**Engineer:** The surface this nanobody covers is a strand with acidic and hydrophobic side chains, plus neighboring loops and helices, on a thermostable hemolysin from Betaproteobacteria.

Target: MKIRVAKHGTALWNLAASAVQKKYQSAYEAQVEPNPENFVVAIDNDQNILACAGITFAERAPLFSEQYLEKPIELLTREIWQREYYRSDIAEIGNLISNDKNASVSIIKLVPLLAWCMGAKALLCTITPKVAGLLKACDIEFEPLCEADPSKVAGGARAWGSYYESRPITGLIHVANHRALFHSLTTSMDFIRSNHTSQLETMS

Starting binder: QVQLVESGGGLVQAEGSLRLSCLVSGDIDIYFIMGWYRQAPGKQREFVARIGDNGRIYYADSVRGRFTISKDNSKKTLYLQMGSLQPEDTAVYYCRLGDRRRYWGQGTQVTVSS

Co-folded model of the target and the binder:
Amino acid sequence: MKIRVAKHGTALWNLAASAVQKKYQSAYEAQVEPNPENFVVAIDNDQNILACAGITFAERAPLFSEQYLEKPIELLTREIWQREYYRSDIAEIGNLISNDKNASVSIIKLVPLLAWCMGAKALLCTITPKVAGLLKACDIEFEPLCEADPSKVAGGARAWGSYYESRPITGLIHVANHRALFHSLTTSMDFIRSNHTSQLETMS
Amino acid sequence: QVQLVESGGGLVQAEGSLRLSCLVSGDIDIYFIMGWYRQAPGKQREFVARIGDNGRIYYADSVRGRFTISKDNSKKTLYLQMGSLQPEDTAVYYCRLGDRRRYWGQGTQVTVSS
């Protein structure tokens, strides 16, 4: 299993986006249009998608999950954590899919670290109960903010099929407080060094 | 559904101690974070301390070493032991529970006289 970061518009990104569409169709009868800035992708030796999750920073446009919130996410980080974060410090993690339990755990553990390396201090997430269980099992704290209300979705929630029947929860992960996570993940995972890993050179 | 009731506030002299309690009632989800916040007159509400479902504890820099957060899951109660109190600690103290929604208590007044 290899972990790669796929920037929007690359072949691997398009493959991940298609995998998300297929998984949401089969799981929820949903017709989603994933558009994250980057995917973190777990692939097997045959280049099949085992799991992925999207990362999008809040700097250029409102985040999708901000629709569920009573105010912009940077105001909520100030209220909840006393932190004056810029929108460039905040990323949304979305479009998490998995076809493999071990890849699910790897993505859940790695995505917060990669987002932190990309400059995130806080992560906005809308998660199902299944994903909440995975976060807890991985010792990743989740600060709930609200239930994800389908009536808040611009253009309506019809495209999401049965997704909201799981009653997903929108909340925060405070990655700036998790220095030890970096050490634990780098000792428990194999990273593949290549010219493609140069996309990670801005992590520090 | 979910209710938070704070108690234990009052008037205390500088360098004194108080113990705040927050009783939680109602149905609670399997993953929640509990914490204390405070609001001094003319100021925004600020974070004091929180304890996560995994037992991990965080303090604001202004209270670290003086305040201790704890919980008793069997009593559904969150505590804040406040020591070495200063006039700057004067505020209304709020209990917070993060479940499917953010829940707040009504607040309890703490006044520290010089």
């Amino acid at each position: 299993m290899k972990i790669r970061v796929a920037k929007h518009g690359t072949a691997l990104w398009n493959l991940a986006a298609s995998a998300v569409q297929k998984k949401y169709q089969s799981a929820y009868e949903a017709q989603v249009e994933p558009n994250p800035e980057n995917f973190v992708v777990a692939i097997d030796n045959d280049q099949n998608i085992l799991a992925c999750a999207g990362i999008t920073f809040a700097e250029r446009a409102p985040l999708f999950s901000e629709q569920y919130l009573e105010k912009p996410i940077e105001l909520l980080t100030r209220e909840i954590w006393q932190r004056e974060y810029y929108r460039s410090d905040i990323a949304e993690i979305g479009n998490l899919i998995s076809n493999d339990k071990n890849a699910s755990v790897s993505i859940i553990k790695l995505v917060p670290l990669l987002a932190w390396c990309m400059g995130a201090k806080a992560l906005l997430c809308t998660i199902t109960p299944k994903v909440a269980g995975l976060l807890k099992a991985c010792d990743i704290e989740f600060e709930p903010l609200c239930e994800a209300d389908p009536s808040k979705v611009a253009g309506g929630a019809r495209a999401w099929g049965s997704y909201y029947e799981s009653r997903p929860i929108t909340g925060l992960i405070h990655v700036a407080n998790h220095r030890a996570l970096f050490h634990s993940l780098t000792t428990s995972m194999d990273f593949i060094r290549s010219n493609h890993t140069s996309q990670l050179e801005t992590m520090s | 559904q979910v209710q938070l009731v704070e108690s234990g506030g009052g008037l205390v002299q500088a360098e004194g101690s108080l113990r705040l309690s927050c009783l939680v009632s109602g149905d609670i989800d399997i993953y929640f974070i509990m914490g204390w916040y405070r609001q001094a007159p003319g100021k925004q509400r600020e974070f004091v301390a929180r304890i996560g479902d995994n037992g991990r504890i965080y303090y604001a820099d202004s209270v670290r070493g003086r305040f201790t957060i704890s919980k008793d899951n069997s009593k559904k109660t969150l505590y804040l032991q406040m020591g070495s109190l200063q006039p700057e600690d004067t505020a209304v103290y709020y209990c917070r529970l993060g479940d499917r929604r953010r829940y707040w208590g009504q607040g309890t007044q703490v006044t520290v006289s010089s």

Numbering is sequential along each chain, not by an antibody scheme. How are substitutions judged?

**Analyst:** All structures and binding outcomes here are computed rather than measured. Each round is compared with the working design, which changes only when a variant improves on it.

**Engineer:** What do D99S and R101T do together in CDR3?

**Analyst:** The pair is computed to be unfavorable. Binder D99 only grazes target P144, and R101 brushes target L145 and C146. The variant has no reliable pose, which such light contacts don't explain.

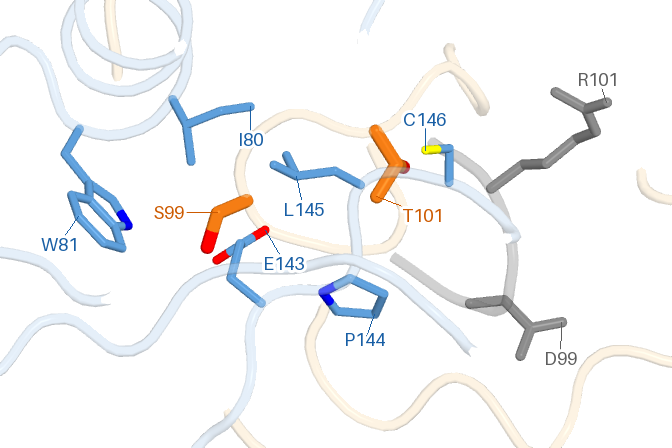
D99S and R101T overlaid on the earlier pose near target P144, L145 and C146, with old side chains gray, new ones orange and target residues blue. In every panel, a dashed line is a polar contact in that particular model; the text counts only contacts that most of the models share.

**Engineer:** And G52V, in CDR2?

**Analyst:** Predicted affinity decreases. The glycine just reaches target E141, and with valine the binder cannot be placed confidently. There may be little room for a branched side chain.

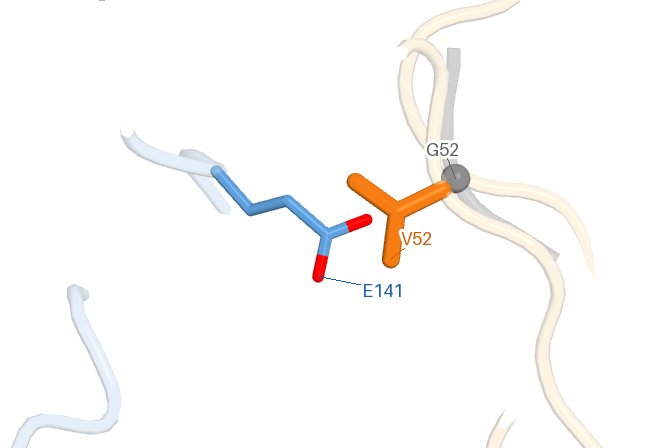
G52V overlaid on the earlier pose, beside target E141.

**Engineer:** What about R56M, in the same loop?

**Analyst:** It is predicted to be neutral, so R56 stays. Arginine forms a salt bridge with target D139, whereas methionine lies against target P62 and F64 in a different pose. The tie therefore doesn't show that the bridge is dispensable.

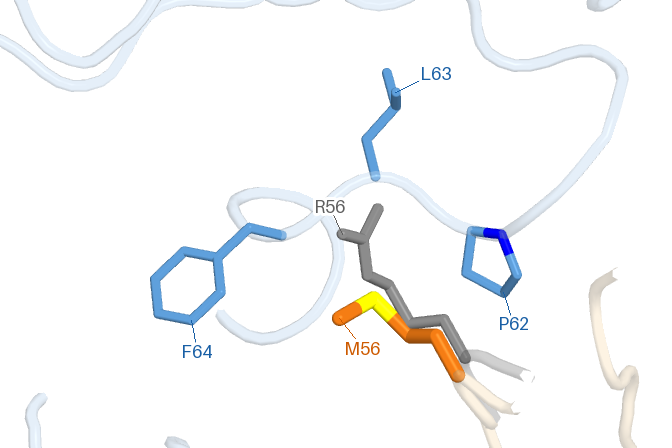
R56M near target P62, L63 and F64, with the old binder overlaid on the new pose.

**Engineer:** How does D99Q fare?

**Analyst:** The calculation disfavors it. The light contact with target P144 gives way to an uncertain pose. Both serine and glutamine remove a negative charge, which might help organize this arginine-rich loop.

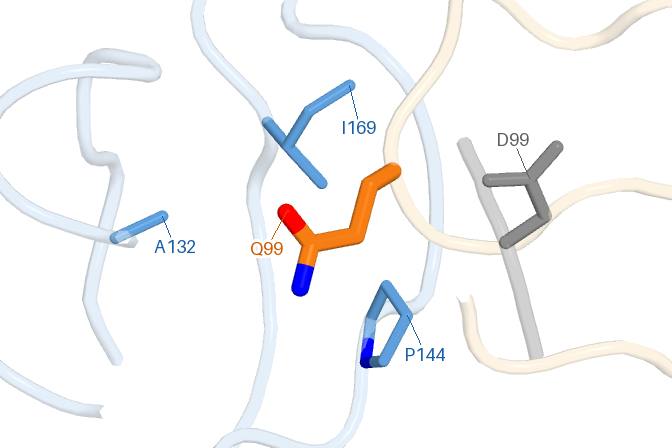
D99Q with target A132, P144 and I169.

**Engineer:** And Y58W, in CDR2?

**Analyst:** That is predicted to be deleterious. Tyrosine both rests on target E141 and hydrogen-bonds to it. Tryptophan gives no dependable pose, perhaps because it is larger and lacks the hydroxyl.

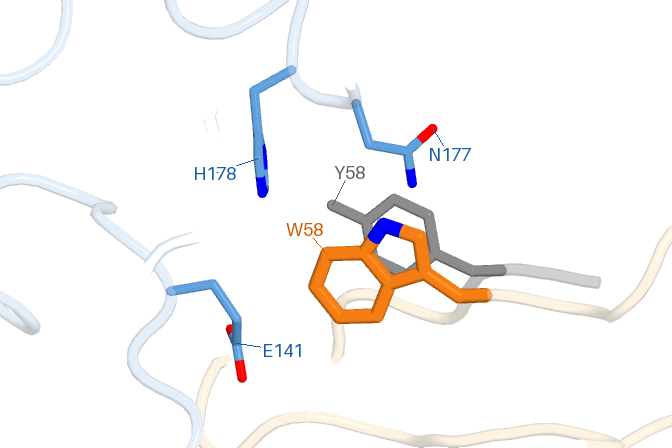
Y58W with target E141, N177 and H178.

**Engineer:** What comes of R100I with R101Y?

**Analyst:** This round is computed to be unfavorable. Binder R100 lies against target E147, R167 and I169, forming a salt bridge to E147 and hydrogen bonds to the E147 and R167 backbones. The variant's placement is unclear. R100 has more to lose than R101, but their effects aren't separated.

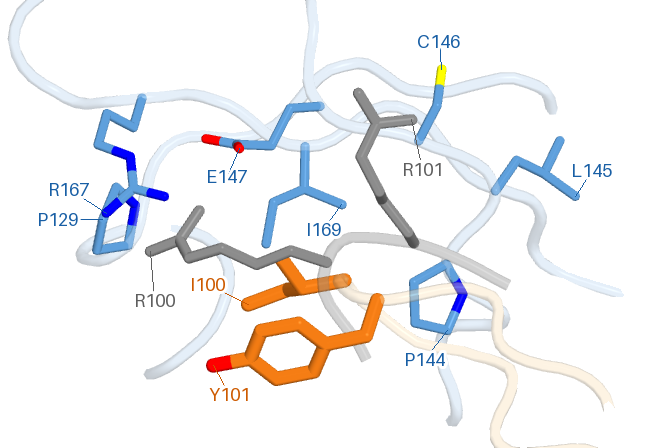
R100I and R101Y overlaid on the earlier pose, near target L145, E147, R167 and I169.

**Engineer:** And D53V, in CDR2?

**Analyst:** Predicted affinity decreases. Aspartate pairs with the positive charge of target K136. Valine cannot, which may be why no convincing pose emerges.

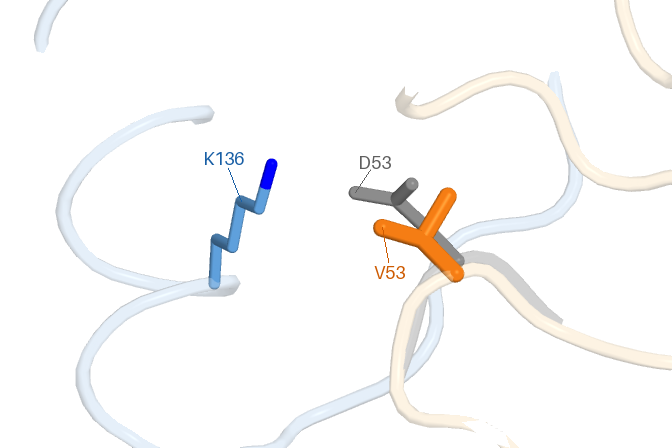
D53V overlaid on the earlier pose, beside target K136.

**Engineer:** What about Y31F in CDR1, together with R101K?

**Analyst:** Predicted affinity increases greatly, and both enter the working design. Tyrosine skims target A132 and F142, while phenylalanine, lacking the hydroxyl, makes a backbone hydrogen bond to target K136. Lysine keeps arginine's charge and light contacts, and binder Q44 gains a hydrogen bond to target R78. The binder may seat better overall, though neither substitution can be credited alone.

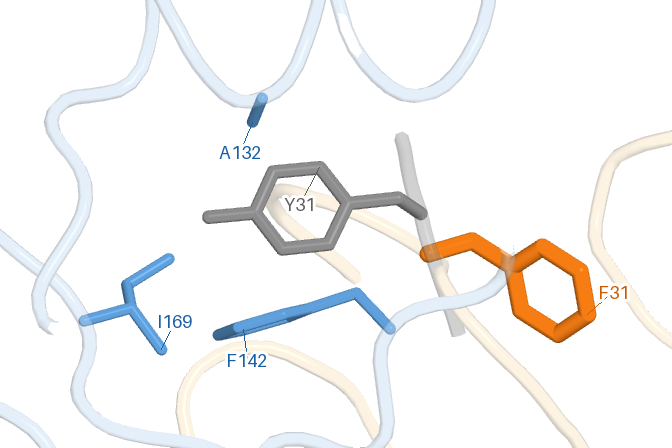
Y31F with target A132, F142 and I169.

**Engineer:** How does I33F do in CDR1?

**Analyst:** It is strongly disfavored by the calculation. Isoleucine sits against target E143, and phenylalanine reaches target P144 too. However, binder Q44 and R102 lose their hydrogen bonds to target R78 and the L145 backbone, suggesting that the ring shifts the binder.

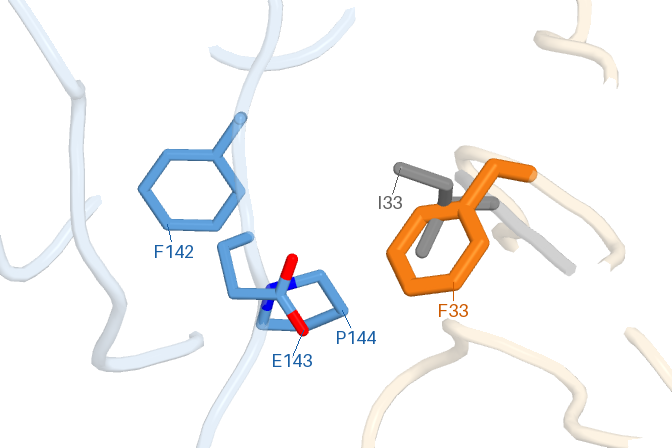
I33F with target F142, E143 and P144.

**Engineer:** And R100M?

**Analyst:** It is predicted to be highly deleterious. In the working design, arginine still lies against target E147, R167 and I169 and bonds to the R167 backbone. Methionine is long, but its side chain donates no hydrogen bond, possibly explaining the unresolved pose.

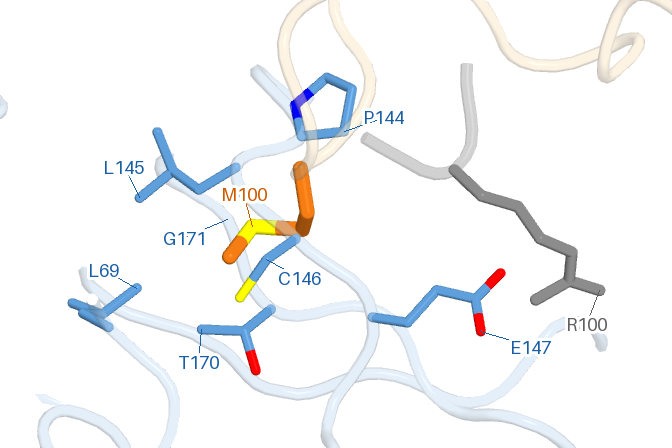
R100M overlaid on the earlier pose, near target L145, C146 and E147.

**Engineer:** What of R50P in CDR2 with G98E in CDR3?

**Analyst:** Predicted affinity decreases sharply, with no trustworthy pose. Proline removes a salt bridge to target E141 and may distort the backbone. Glutamate adds bulk and charge where glycine grazes target P144. Either could be responsible.

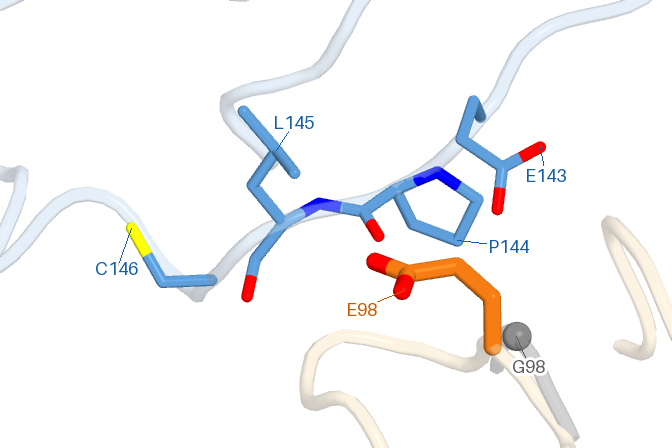
G98E overlaid on the earlier pose, near target E143, P144 and L145.

**Engineer:** And G52V with K101I?

**Analyst:** Together they are computed to be very unfavorable. Glycine lightly touches target E141, and lysine target L145 and C146, but the variant cannot be positioned reliably. G52V is already disfavored alone, so isoleucine's share is unknown.

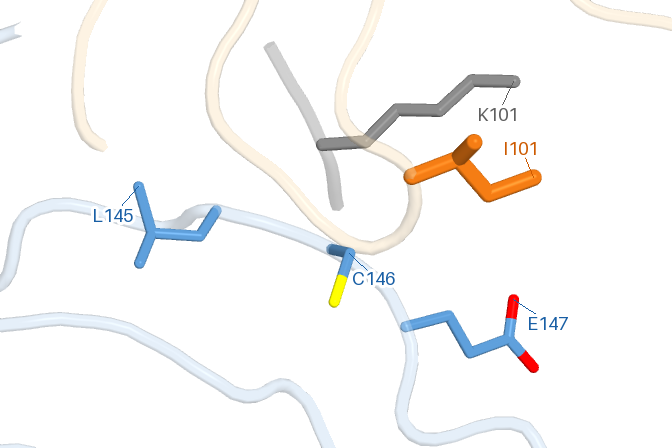
K101I with target L145, C146 and E147.

**Engineer:** What does R100L do?

**Analyst:** The calculation heavily disfavors it and leaves the pose uncertain. Leucine offers hydrophobic surface, but probably cannot replace arginine's polar reach to the target R167 backbone.

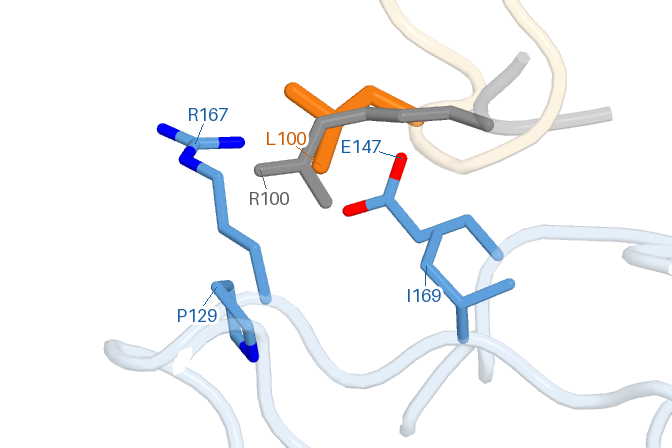
R100L with target P129, E147, R167 and I169.

**Engineer:** How about D29H in CDR1, plus G98M?

**Analyst:** This round is predicted to be deleterious. Aspartate brushes target R167, while histidine has no steady partner. Methionine and binder I33 both settle against target P144, but binder Y37 loses its packing and hydrogen bond with target I80, and Q44 its bond to target R78. Those losses may outweigh the local gain.

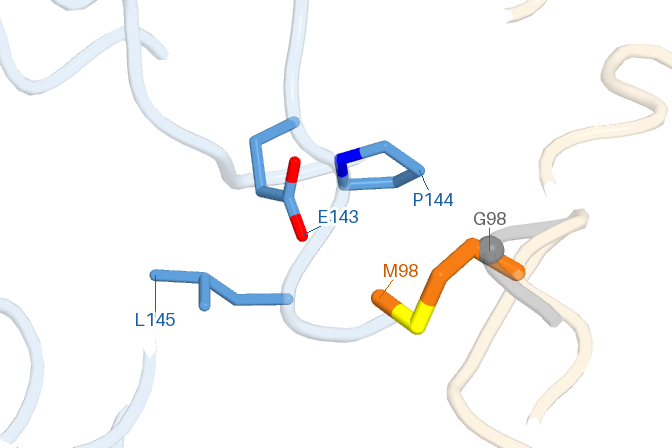
G98M with target E143, P144 and L145.

**Engineer:** And R100H?

**Analyst:** Predicted affinity decreases steeply, and no clear pose results. Histidine can hydrogen-bond, but it is mostly uncharged and perhaps too short to reach the target R167 backbone as arginine does.

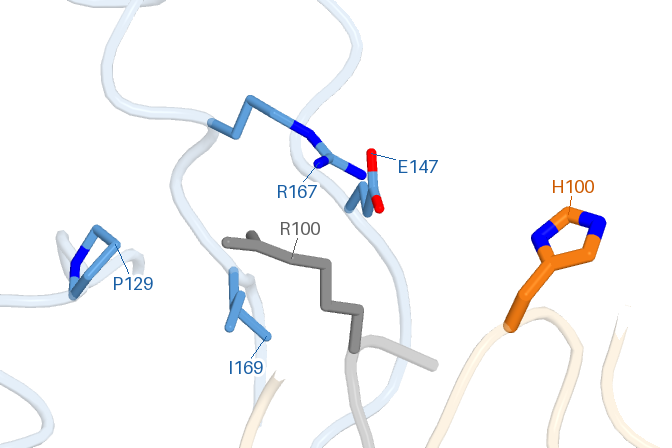
R100H overlaid on the earlier pose, near target E147, R167 and I169.

**Engineer:** What about R100F?

**Analyst:** It is computed to be strongly unfavorable, without a credible pose. The ring is flat like arginine's tip but cannot donate its hydrogen bond to target R167, so packing alone seems insufficient.

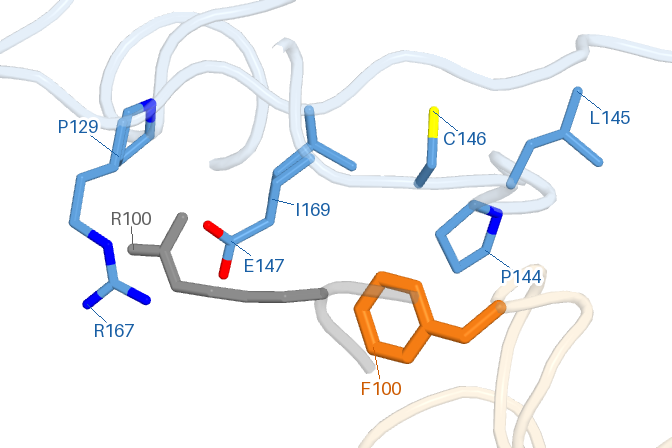
R100F overlaid on the earlier pose, near target E147, R167 and I169.

**Engineer:** And G98A?

**Analyst:** It is predicted to be beneficial and joins the working design. Alanine rests against target P144, which glycine only skims. Binder F31 and I33 also close onto that proline, and I30 regains a backbone hydrogen bond to target K136. A methyl group plausibly fills a small gap that suits glutamate or methionine less well, though both of those come with a second substitution.

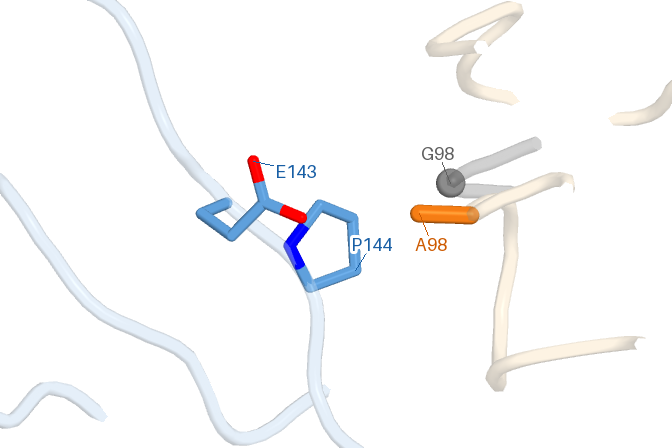
G98A with target E143 and P144.

**Engineer:** How does R102M fare in CDR3?

**Analyst:** The calculation favors it, and it is kept. Arginine forms a salt bridge with target E70, lies against target L145 and bonds to its backbone. Methionine gives up the bridge but contacts both target I80 and L145, with a backbone-to-backbone hydrogen bond to L145. Binder R96 now meets target I80 too. This hydrophobic patch apparently suits a flexible nonpolar side chain.

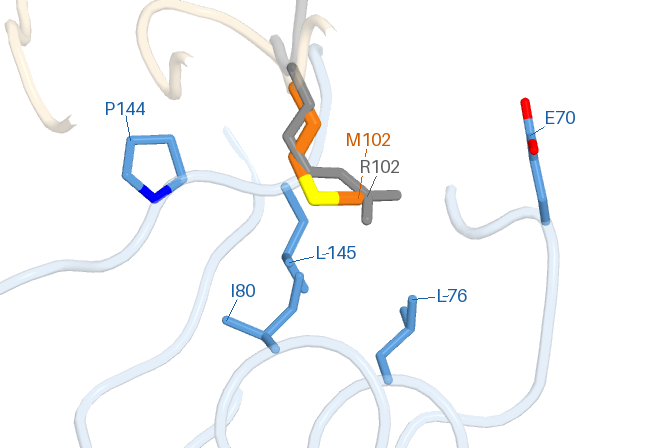
R102M with target E70, L76, I80 and L145.

**Engineer:** Which design is best overall?

**Analyst:** The one carrying Y31F, G98A, R101K and R102M. Its interface is confidently modelled, and its predicted binding is far better than the start's.

Final binder: QVQLVESGGGLVQAEGSLRLSCLVSGDIDIFFIMGWYRQAPGKQREFVARIGDNGRIYYADSVRGRFTISKDNSKKTLYLQMGSLQPEDTAVYYCRLADRKMYWGQGTQVTVSS

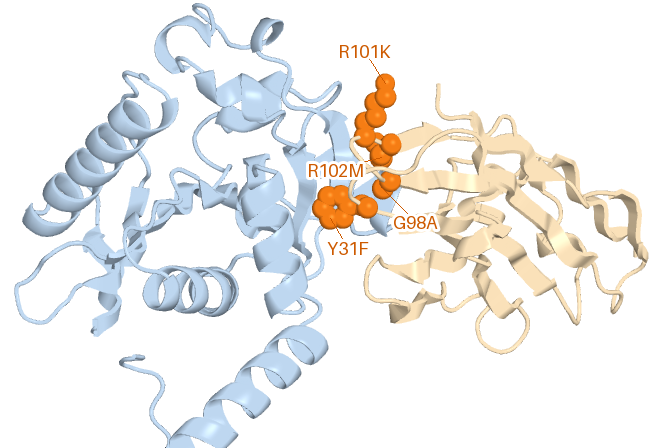
The whole final complex, with the target pale blue, the binder pale orange and the substituted side chains as orange spheres.

**Engineer:** So what does this target want from a binder?

**Analyst:** The predictions favor nonpolar packing around target P144, from binder F31, a modestly sized I33 and a small A98, with M102 covering target I80 and L145. K101 rests on target C146, though its benefit is inseparable from F31's.

Around that center, they favor complementary polar groups: binder R50, R56 and R96 facing the acidic target stretch of D139, E141 and E143, D53 paired with target K136, Y58 bonded to target E141, and framework Y37 to the target I80 backbone. Binder position 100 prefers arginine to every replacement tried, despite the nearby positive charge of target R167.

They disfavor extra bulk at binder positions 33, 52 and 58, and loss of the aspartates at 53 and 99. Added packing is predicted to help when the framework also keeps its hold on the target helix around I80.